Client: The target is 2-amino-4-hydroxy-6-hydroxymethyldihydropteridine pyrophosphokinase from Bacteroidota.

Target sequence: MNRAVLLLGSNKGDSESILKIAVAALSSLANPQSKMVLSSIYESEPWGFDADRWFLNMAVIMETPMSAGELLSEILKIEARLGRVRDKTQSRSLREVRSAYNSREIDIDIILFNSEIIQEDSLIVPHPRMHLRRFVLEPIVQIAPDDIHPGFNLTLLRLLEKCKDTSVVRRLS

Starting binder: QKRRVVYIDIKGFENKNFRMIAYMIQYEIKEGGMSREELREYLEALLELYLENGLISEAQAKRVRKRIEKYLERYQ

Consultant: All structures and outcomes here are computed rather than measured, so real binding may differ.

Client: I'm deciding whether to order p.Tyr23Phe/p.Glu28Lys. Does it bind better or worse than the starting binder?

Consultant: Far worse, by prediction, with no reliable pose. In the binder's first helix, Tyr23 hydrogen-bonds to the target's Gln119 backbone, and Glu28 forms a salt bridge with the target's Arg129. Phenylalanine lacks the hydroxyl and lysine could repel the arginine, so either might contribute.

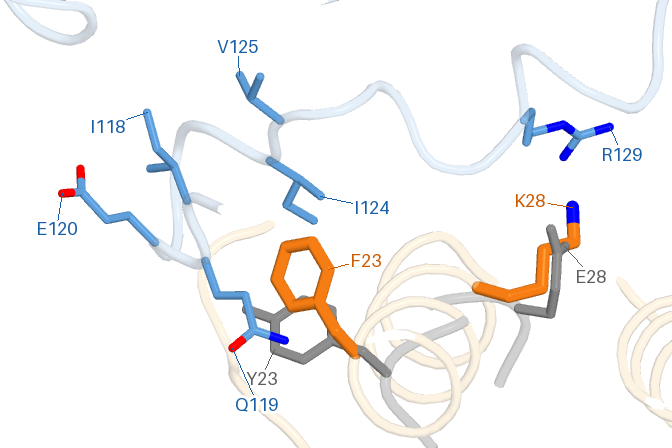
The p.Tyr23Phe/p.Glu28Lys swaps near target Gln119, Ile124 and Arg129, with old side chains gray, new ones orange and target residues blue. These views use one predicted model apiece and draw its polar contacts as dashes; the text follows the consensus of the predictions, so the two can differ.

Client: Does p.Tyr23Leu/p.Glu31Gln improve binding, or is it a liability?

Consultant: It improves predicted binding and becomes the current lead. Leu23 gives up the hydrogen bond but still rests against the target's Gln119 and Ile124, suggesting that nonpolar packing suffices here. Further along the helix, Gln31 lies against the target's Arg129, which Glu31 only grazes.

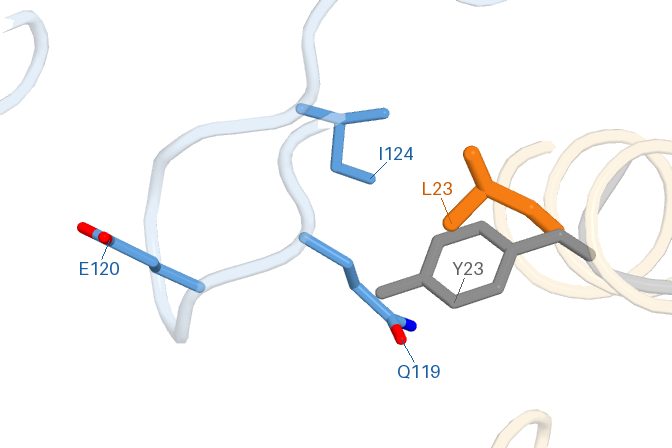
The p.Tyr23Leu swap beside target Gln119 and Ile124.

Client: Would p.Leu23Lys/p.Glu28Arg be a gain or a loss?

Consultant: A large predicted loss, without a dependable pose. Lys23 brings charge to where leucine meets the target's nonpolar Ile124, while Arg28 replaces the acidic partner of the target's Arg129 with a like charge. Both are plausible causes.

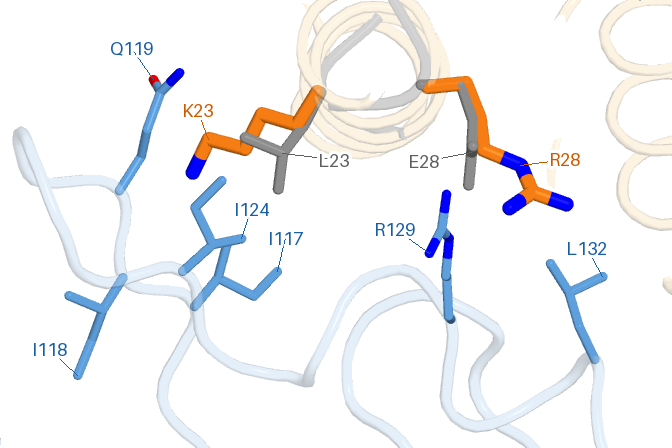
The p.Leu23Lys/p.Glu28Arg variant laid onto the earlier pose, near target Ile124 and Arg129.

Client: Does p.Gln31Glu/p.Tyr50Phe render the binder less effective?

Consultant: Yes, it is predicted to be less effective. Glu31 again hardly reaches the target's Arg129, despite their opposite charges. In the second helix, Phe50 keeps tyrosine's contact with the target's Phe152 but loses its hydrogen bond to the Gly151 backbone.

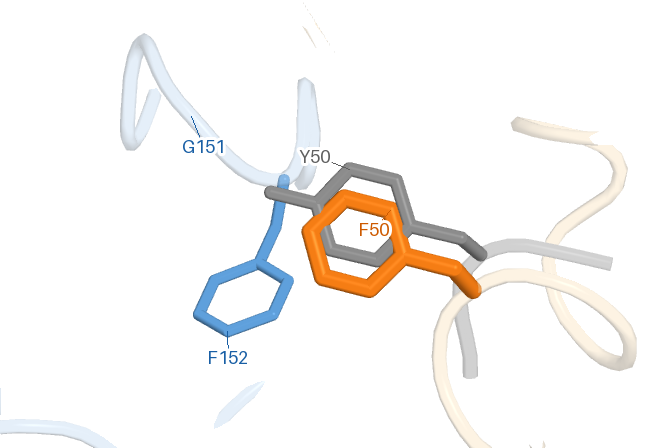
The p.Tyr50Phe swap beside target Gly151 and Phe152.

Client: Does p.Met20Phe/p.Tyr50Met bind better or worse than the current lead?

Consultant: Better in the model, so both swaps carry forward. In the first helix, Met20 touches the target's Ile117 and Gly151, whereas Phe20 meets His149, Gly151 and Phe152. Met50 stays on that same Phe152 without tyrosine's hydrogen bond. The new ring's packing may outweigh this and the contacts lost by the binder's Lys16, Met24 and Gln31, though neither swap is tested alone.

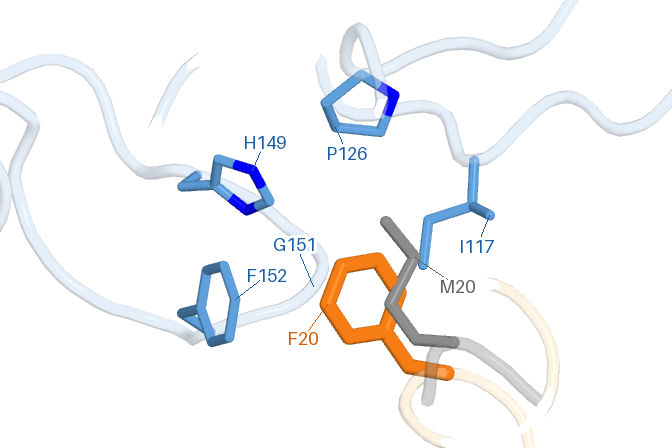
The p.Met20Phe swap among target His149, Gly151 and Phe152.

Client: Is p.Ile10Ser/p.Leu55Trp an improvement or a liability?

Consultant: A serious predicted liability, leaving the pose uncertain. Both positions lie in binder loops: Ile10 brushes the target's Gln119, and Leu55 leans on its Phe152. Tryptophan may be too bulky, or serine may remove nonpolar support.

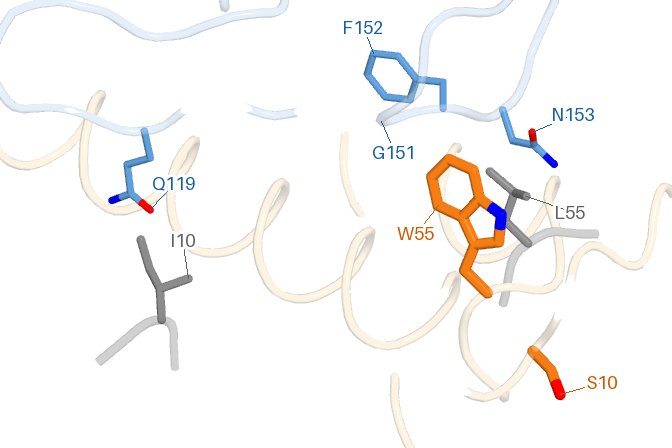
The p.Ile10Ser/p.Leu55Trp variant laid onto the earlier pose, near target Gln119 and Phe152.

Client: Would p.Ile10Leu/p.Phe20Leu/p.Glu48Phe be a gain or a loss?

Consultant: A heavy computed loss, with no trustworthy placement. Ile10 hardly touches the target and Glu48, in the second helix, has no steady contact. That casts suspicion on removing the Phe20 ring from the target's His149, Gly151 and Phe152, without clearing the other swaps.

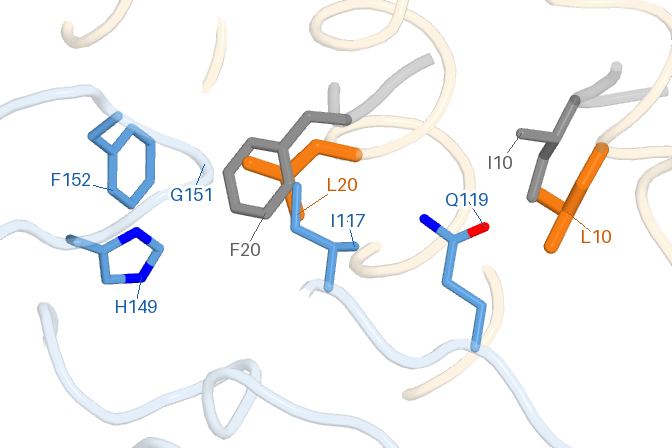
The p.Ile10Leu and p.Phe20Leu swaps near target Gln119, His149 and Phe152.

Client: Does p.Asn17Ala/p.Tyr42Val make the binder less effective?

Consultant: Yes, predicted binding drops. In the second helix, Tyr42 hydrogen-bonds to the target's His131 and packs against its Leu132; valine, short and without a hydroxyl, does neither. In the first helix, Ala17 loses asparagine's faint contact with the target's Gly151.

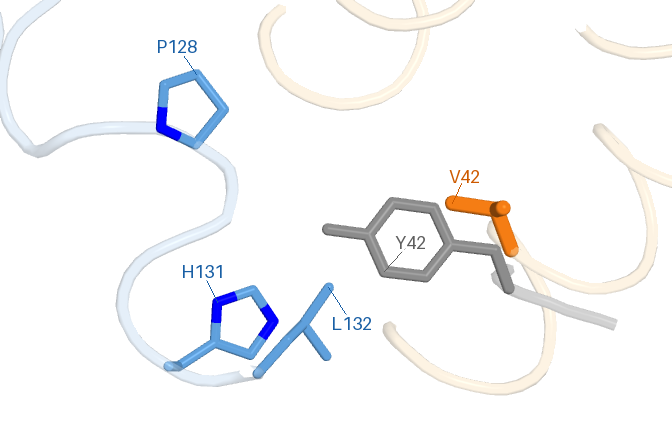
The p.Tyr42Val swap near target His131 and Leu132.

Client: If I order p.Ile10Ser/p.Leu23Tyr/p.Glu28Asp, should I expect better or worse binding?

Consultant: Expect much worse; no convincing pose emerges. Asp28 keeps the charge but may be too short to reach the target's Arg129. Ser10 shrinks a loop side chain near the target's Gln119, and Tyr23 restores a bulkier one beside its Ile124. Their effects can't be separated.

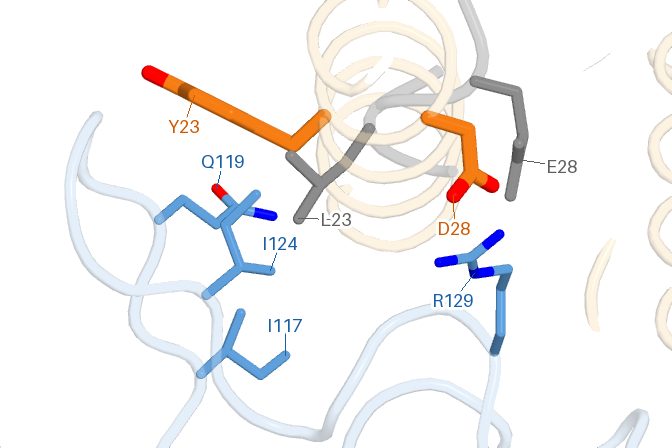
The p.Leu23Tyr and p.Glu28Asp swaps near target Gln119, Ile124 and Arg129.

Client: Does p.Met24Ala/p.Tyr42Asn help binding or hurt it?

Consultant: It hurts predicted binding. In the first helix, Met24 now rests on the target's Pro128, which alanine scarcely reaches. Asn42 keeps contact with the target's Leu132 but drops the His131 hydrogen bond. The binder's Leu23 also leaves the target's Ile124, and new contacts from binder Lys16, Asn17 and Phe20 apparently don't compensate.

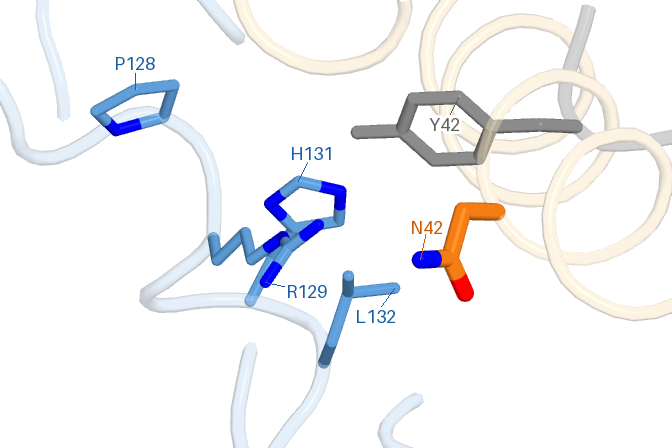
The p.Tyr42Asn swap beside target His131 and Leu132.

Client: Is p.Leu49Asp a gain or a loss?

Consultant: A predicted loss. Leu49, in the second helix, packs against the target's Phe152 and Lys162. Aspartate instead forms a salt bridge with the target's Lys164, and the pose shifts. The binder's Lys16 and Asn17 gain hydrogen bonds, but Tyr42 and Leu46 lose their contacts. Nonpolar packing seems worth more here than a charge pair.

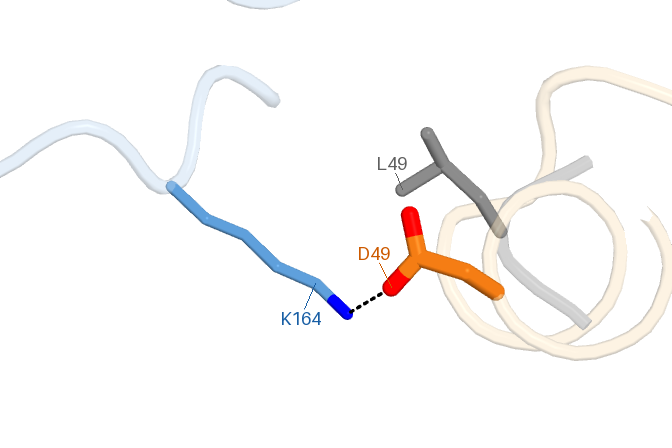
The p.Leu49Asp swap near target Lys164, with the old binder laid onto the new pose.

Client: Does p.Leu23His/p.Leu46Met/p.Leu49Phe render the binder less effective?

Consultant: Yes, far less in the prediction, which settles on no firm pose. His23 puts a polar ring where leucine meets the target's Ile124. The other swaps reshape neighboring second-helix contacts with the target's Phe152. No single swap can be blamed.

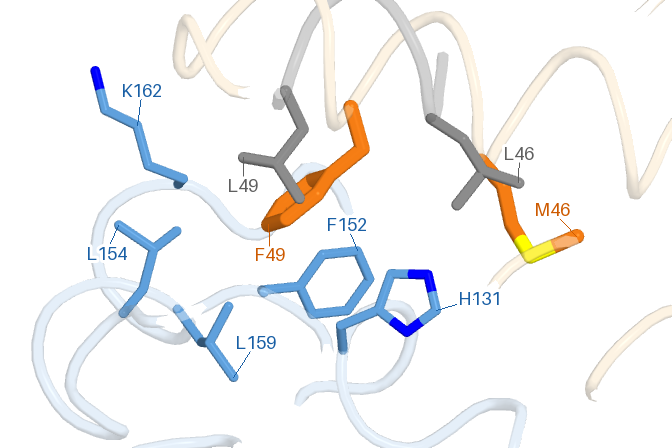
The p.Leu46Met and p.Leu49Phe swaps around target Phe152 and Lys162.

Client: Does p.Glu48Tyr/p.Met50Asn bind better or worse than the current lead?

Consultant: Far worse, as modelled. Tyr48 gains contact with the target's Lys164, but the shorter, polar Asn50 nearly loses Phe152, probably leaving that target ring less covered. Contacts rearrange elsewhere too: the binder's Lys30 pairs with the target's Asp121, while Leu23, Tyr27 and Tyr42 lose former partners.

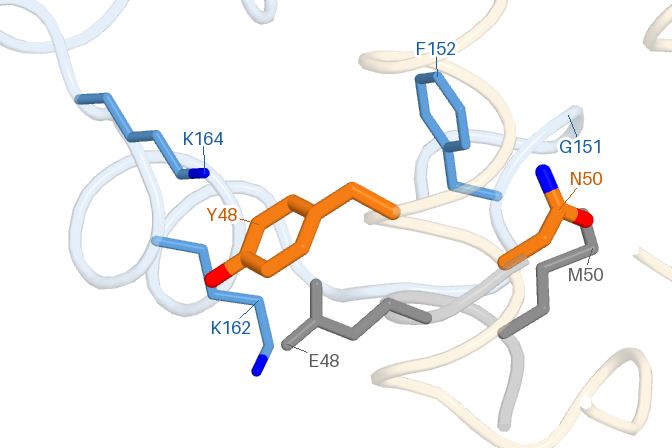
The p.Glu48Tyr/p.Met50Asn swaps near target Phe152 and Lys164.

Client: Is p.Met24Val/p.Tyr27Phe/p.Glu52Trp an improvement or a liability?

Consultant: A major predicted liability, with the pose unresolved. Trp52 removes a second-helix salt bridge to the target's Lys162. Val24 puts a branched residue, less suited to helices, beside the target's Pro128. Phe27 strips the hydroxyl from a first-helix ring lying across the target's Ile124, Pro128 and Arg129. Any could matter.

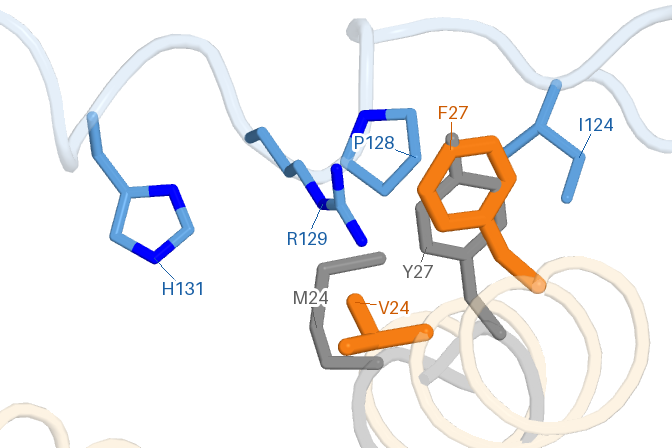
The p.Met24Val and p.Tyr27Phe swaps near target Ile124, Pro128 and Arg129.

Client: Would p.Phe20Tyr/p.Tyr27Phe/p.Glu48Thr be a gain or a loss?

Consultant: A large predicted loss, which the contacts don't explain. Tyr20 keeps phenylalanine's partners and adds the target's Ile117, Phe27 keeps tyrosine's packing, and Thr48, like glutamate, makes no steady contact.

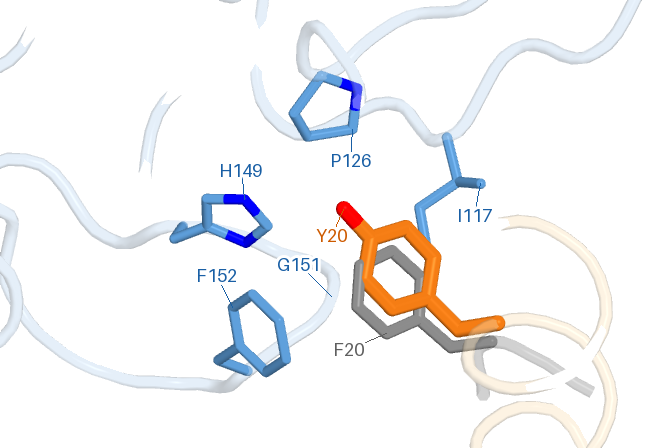
The p.Phe20Tyr swap among target Ile117, His149, Gly151 and Phe152.

Client: Does p.Leu55Thr make the binder less effective?

Consultant: No, it is predicted to be more effective, and becomes the current lead. Leucine simply packs against the target's Phe152, while threonine hydrogen-bonds to that residue's backbone. A small polar side chain apparently suits this loop position. The binder's Glu52 also gains a salt bridge with the target's Arg158 and packing against its Lys162.

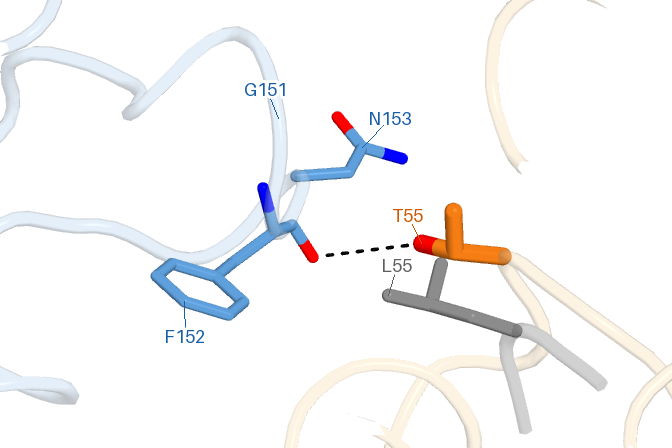
The p.Leu55Thr swap beside target Gly151, Phe152 and Asn153.

Client: I'm considering p.Leu46Phe/p.Glu48Lys. Does it bind better or worse?

Consultant: Much worse, by prediction. Phe46 keeps the target's Phe152 and reaches its His131, but the binder's Tyr42 loses its hydrogen bond there, perhaps through crowding. Glu48 lightly touches the target's Lys162 and Lys164, which may repel Lys48. The binder's Glu52 also loses its newly gained contacts, despite gains by Lys16, Asn17 and Asn53.

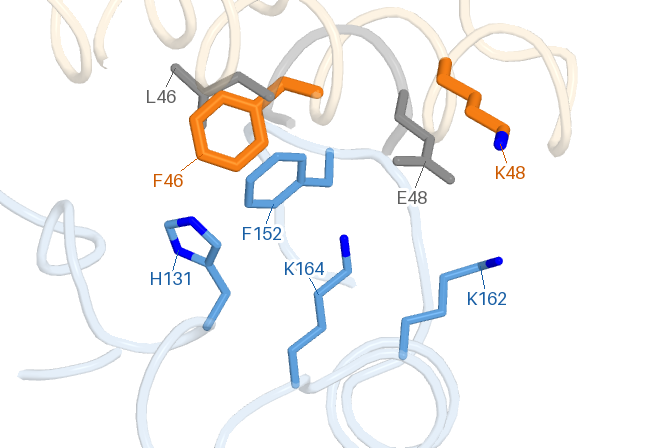
The p.Leu46Phe/p.Glu48Lys swaps near target His131, Phe152, Lys162 and Lys164.

Client: Does p.Tyr7Phe/p.Met24Ser/p.Leu49Phe improve binding, or is it a liability?

Consultant: It improves predicted binding and takes the lead. Phe7, in a loop, meets the target's Gln119, where tyrosine has no steady contact. Ser24 only skims the target's Pro128, and Phe49 keeps leucine's contacts with target Phe152, Leu159 and Lys162, though not Leu154. The pose shifts, letting the binder's Ile8 and Ile10 backbones hydrogen-bond to the target's Gln119. That may offset Tyr42 losing its contacts and Glu52 its salt bridge, but no swap earns the credit alone.

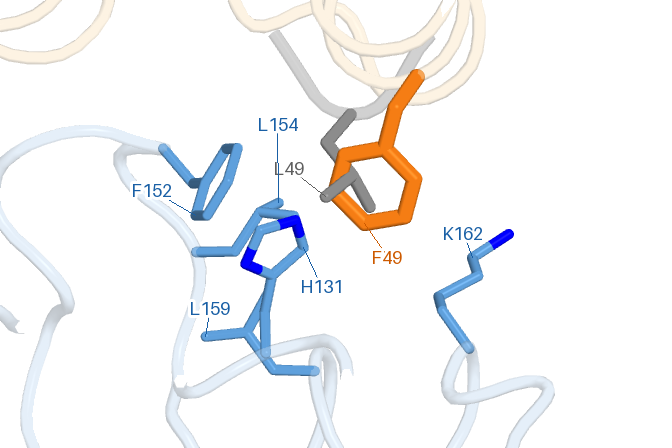
The p.Leu49Phe swap among target Phe152, Leu159 and Lys162.

Client: Which design is best overall?

Consultant: That last variant, predicted to bind far better than the start, with a confidently modelled interface. It carries p.Tyr7Phe/p.Met20Phe/p.Tyr23Leu/p.Met24Ser/p.Glu31Gln/p.Leu49Phe/p.Tyr50Met/p.Leu55Thr.

Final sequence: QKRRVVFIDIKGFENKNFRFIALSIQYEIKQGGMSREELREYLEALLEFMLENGTISEAQAKRVRKRIEKYLERYQ

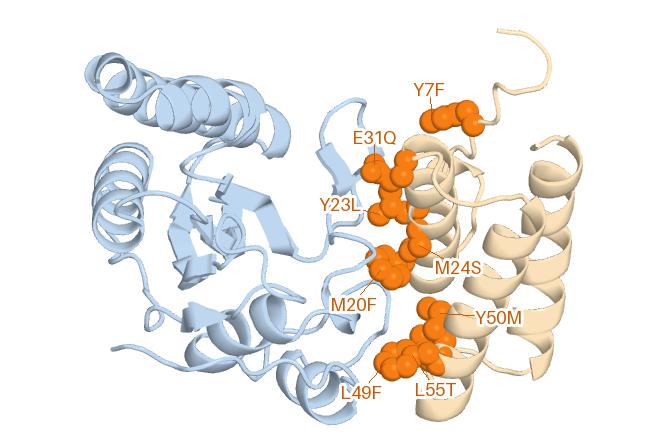
The final complex, with the target pale blue, the binder pale orange and side chains changed from the start as orange spheres.

Client: What does this target want from a binder?

Consultant: The predictions favor nonpolar cover around the target's Phe152, supplied by the binder's Phe20, Leu46, Phe49 and Met50, with Thr55 bonding to the target backbone. They also favor Leu23 against the target's Ile124, Tyr27 across its Ile124, His127, Pro128 and Arg129, and Glu28 paired with that arginine. The binder's loop at positions 7 to 10 adds packing and backbone hydrogen bonds at the target's Gln119.

They disfavor aspartate at binder position 49. More tentatively, since these swaps come in groups, avoid positive charge at 23, 28 or 48, asparagine at 50, extra bulk at 46 or 55, and replacing Phe20 or Tyr27. The binder's Tyr42 seems useful in the earlier pose, but its contacts are absent from the final one.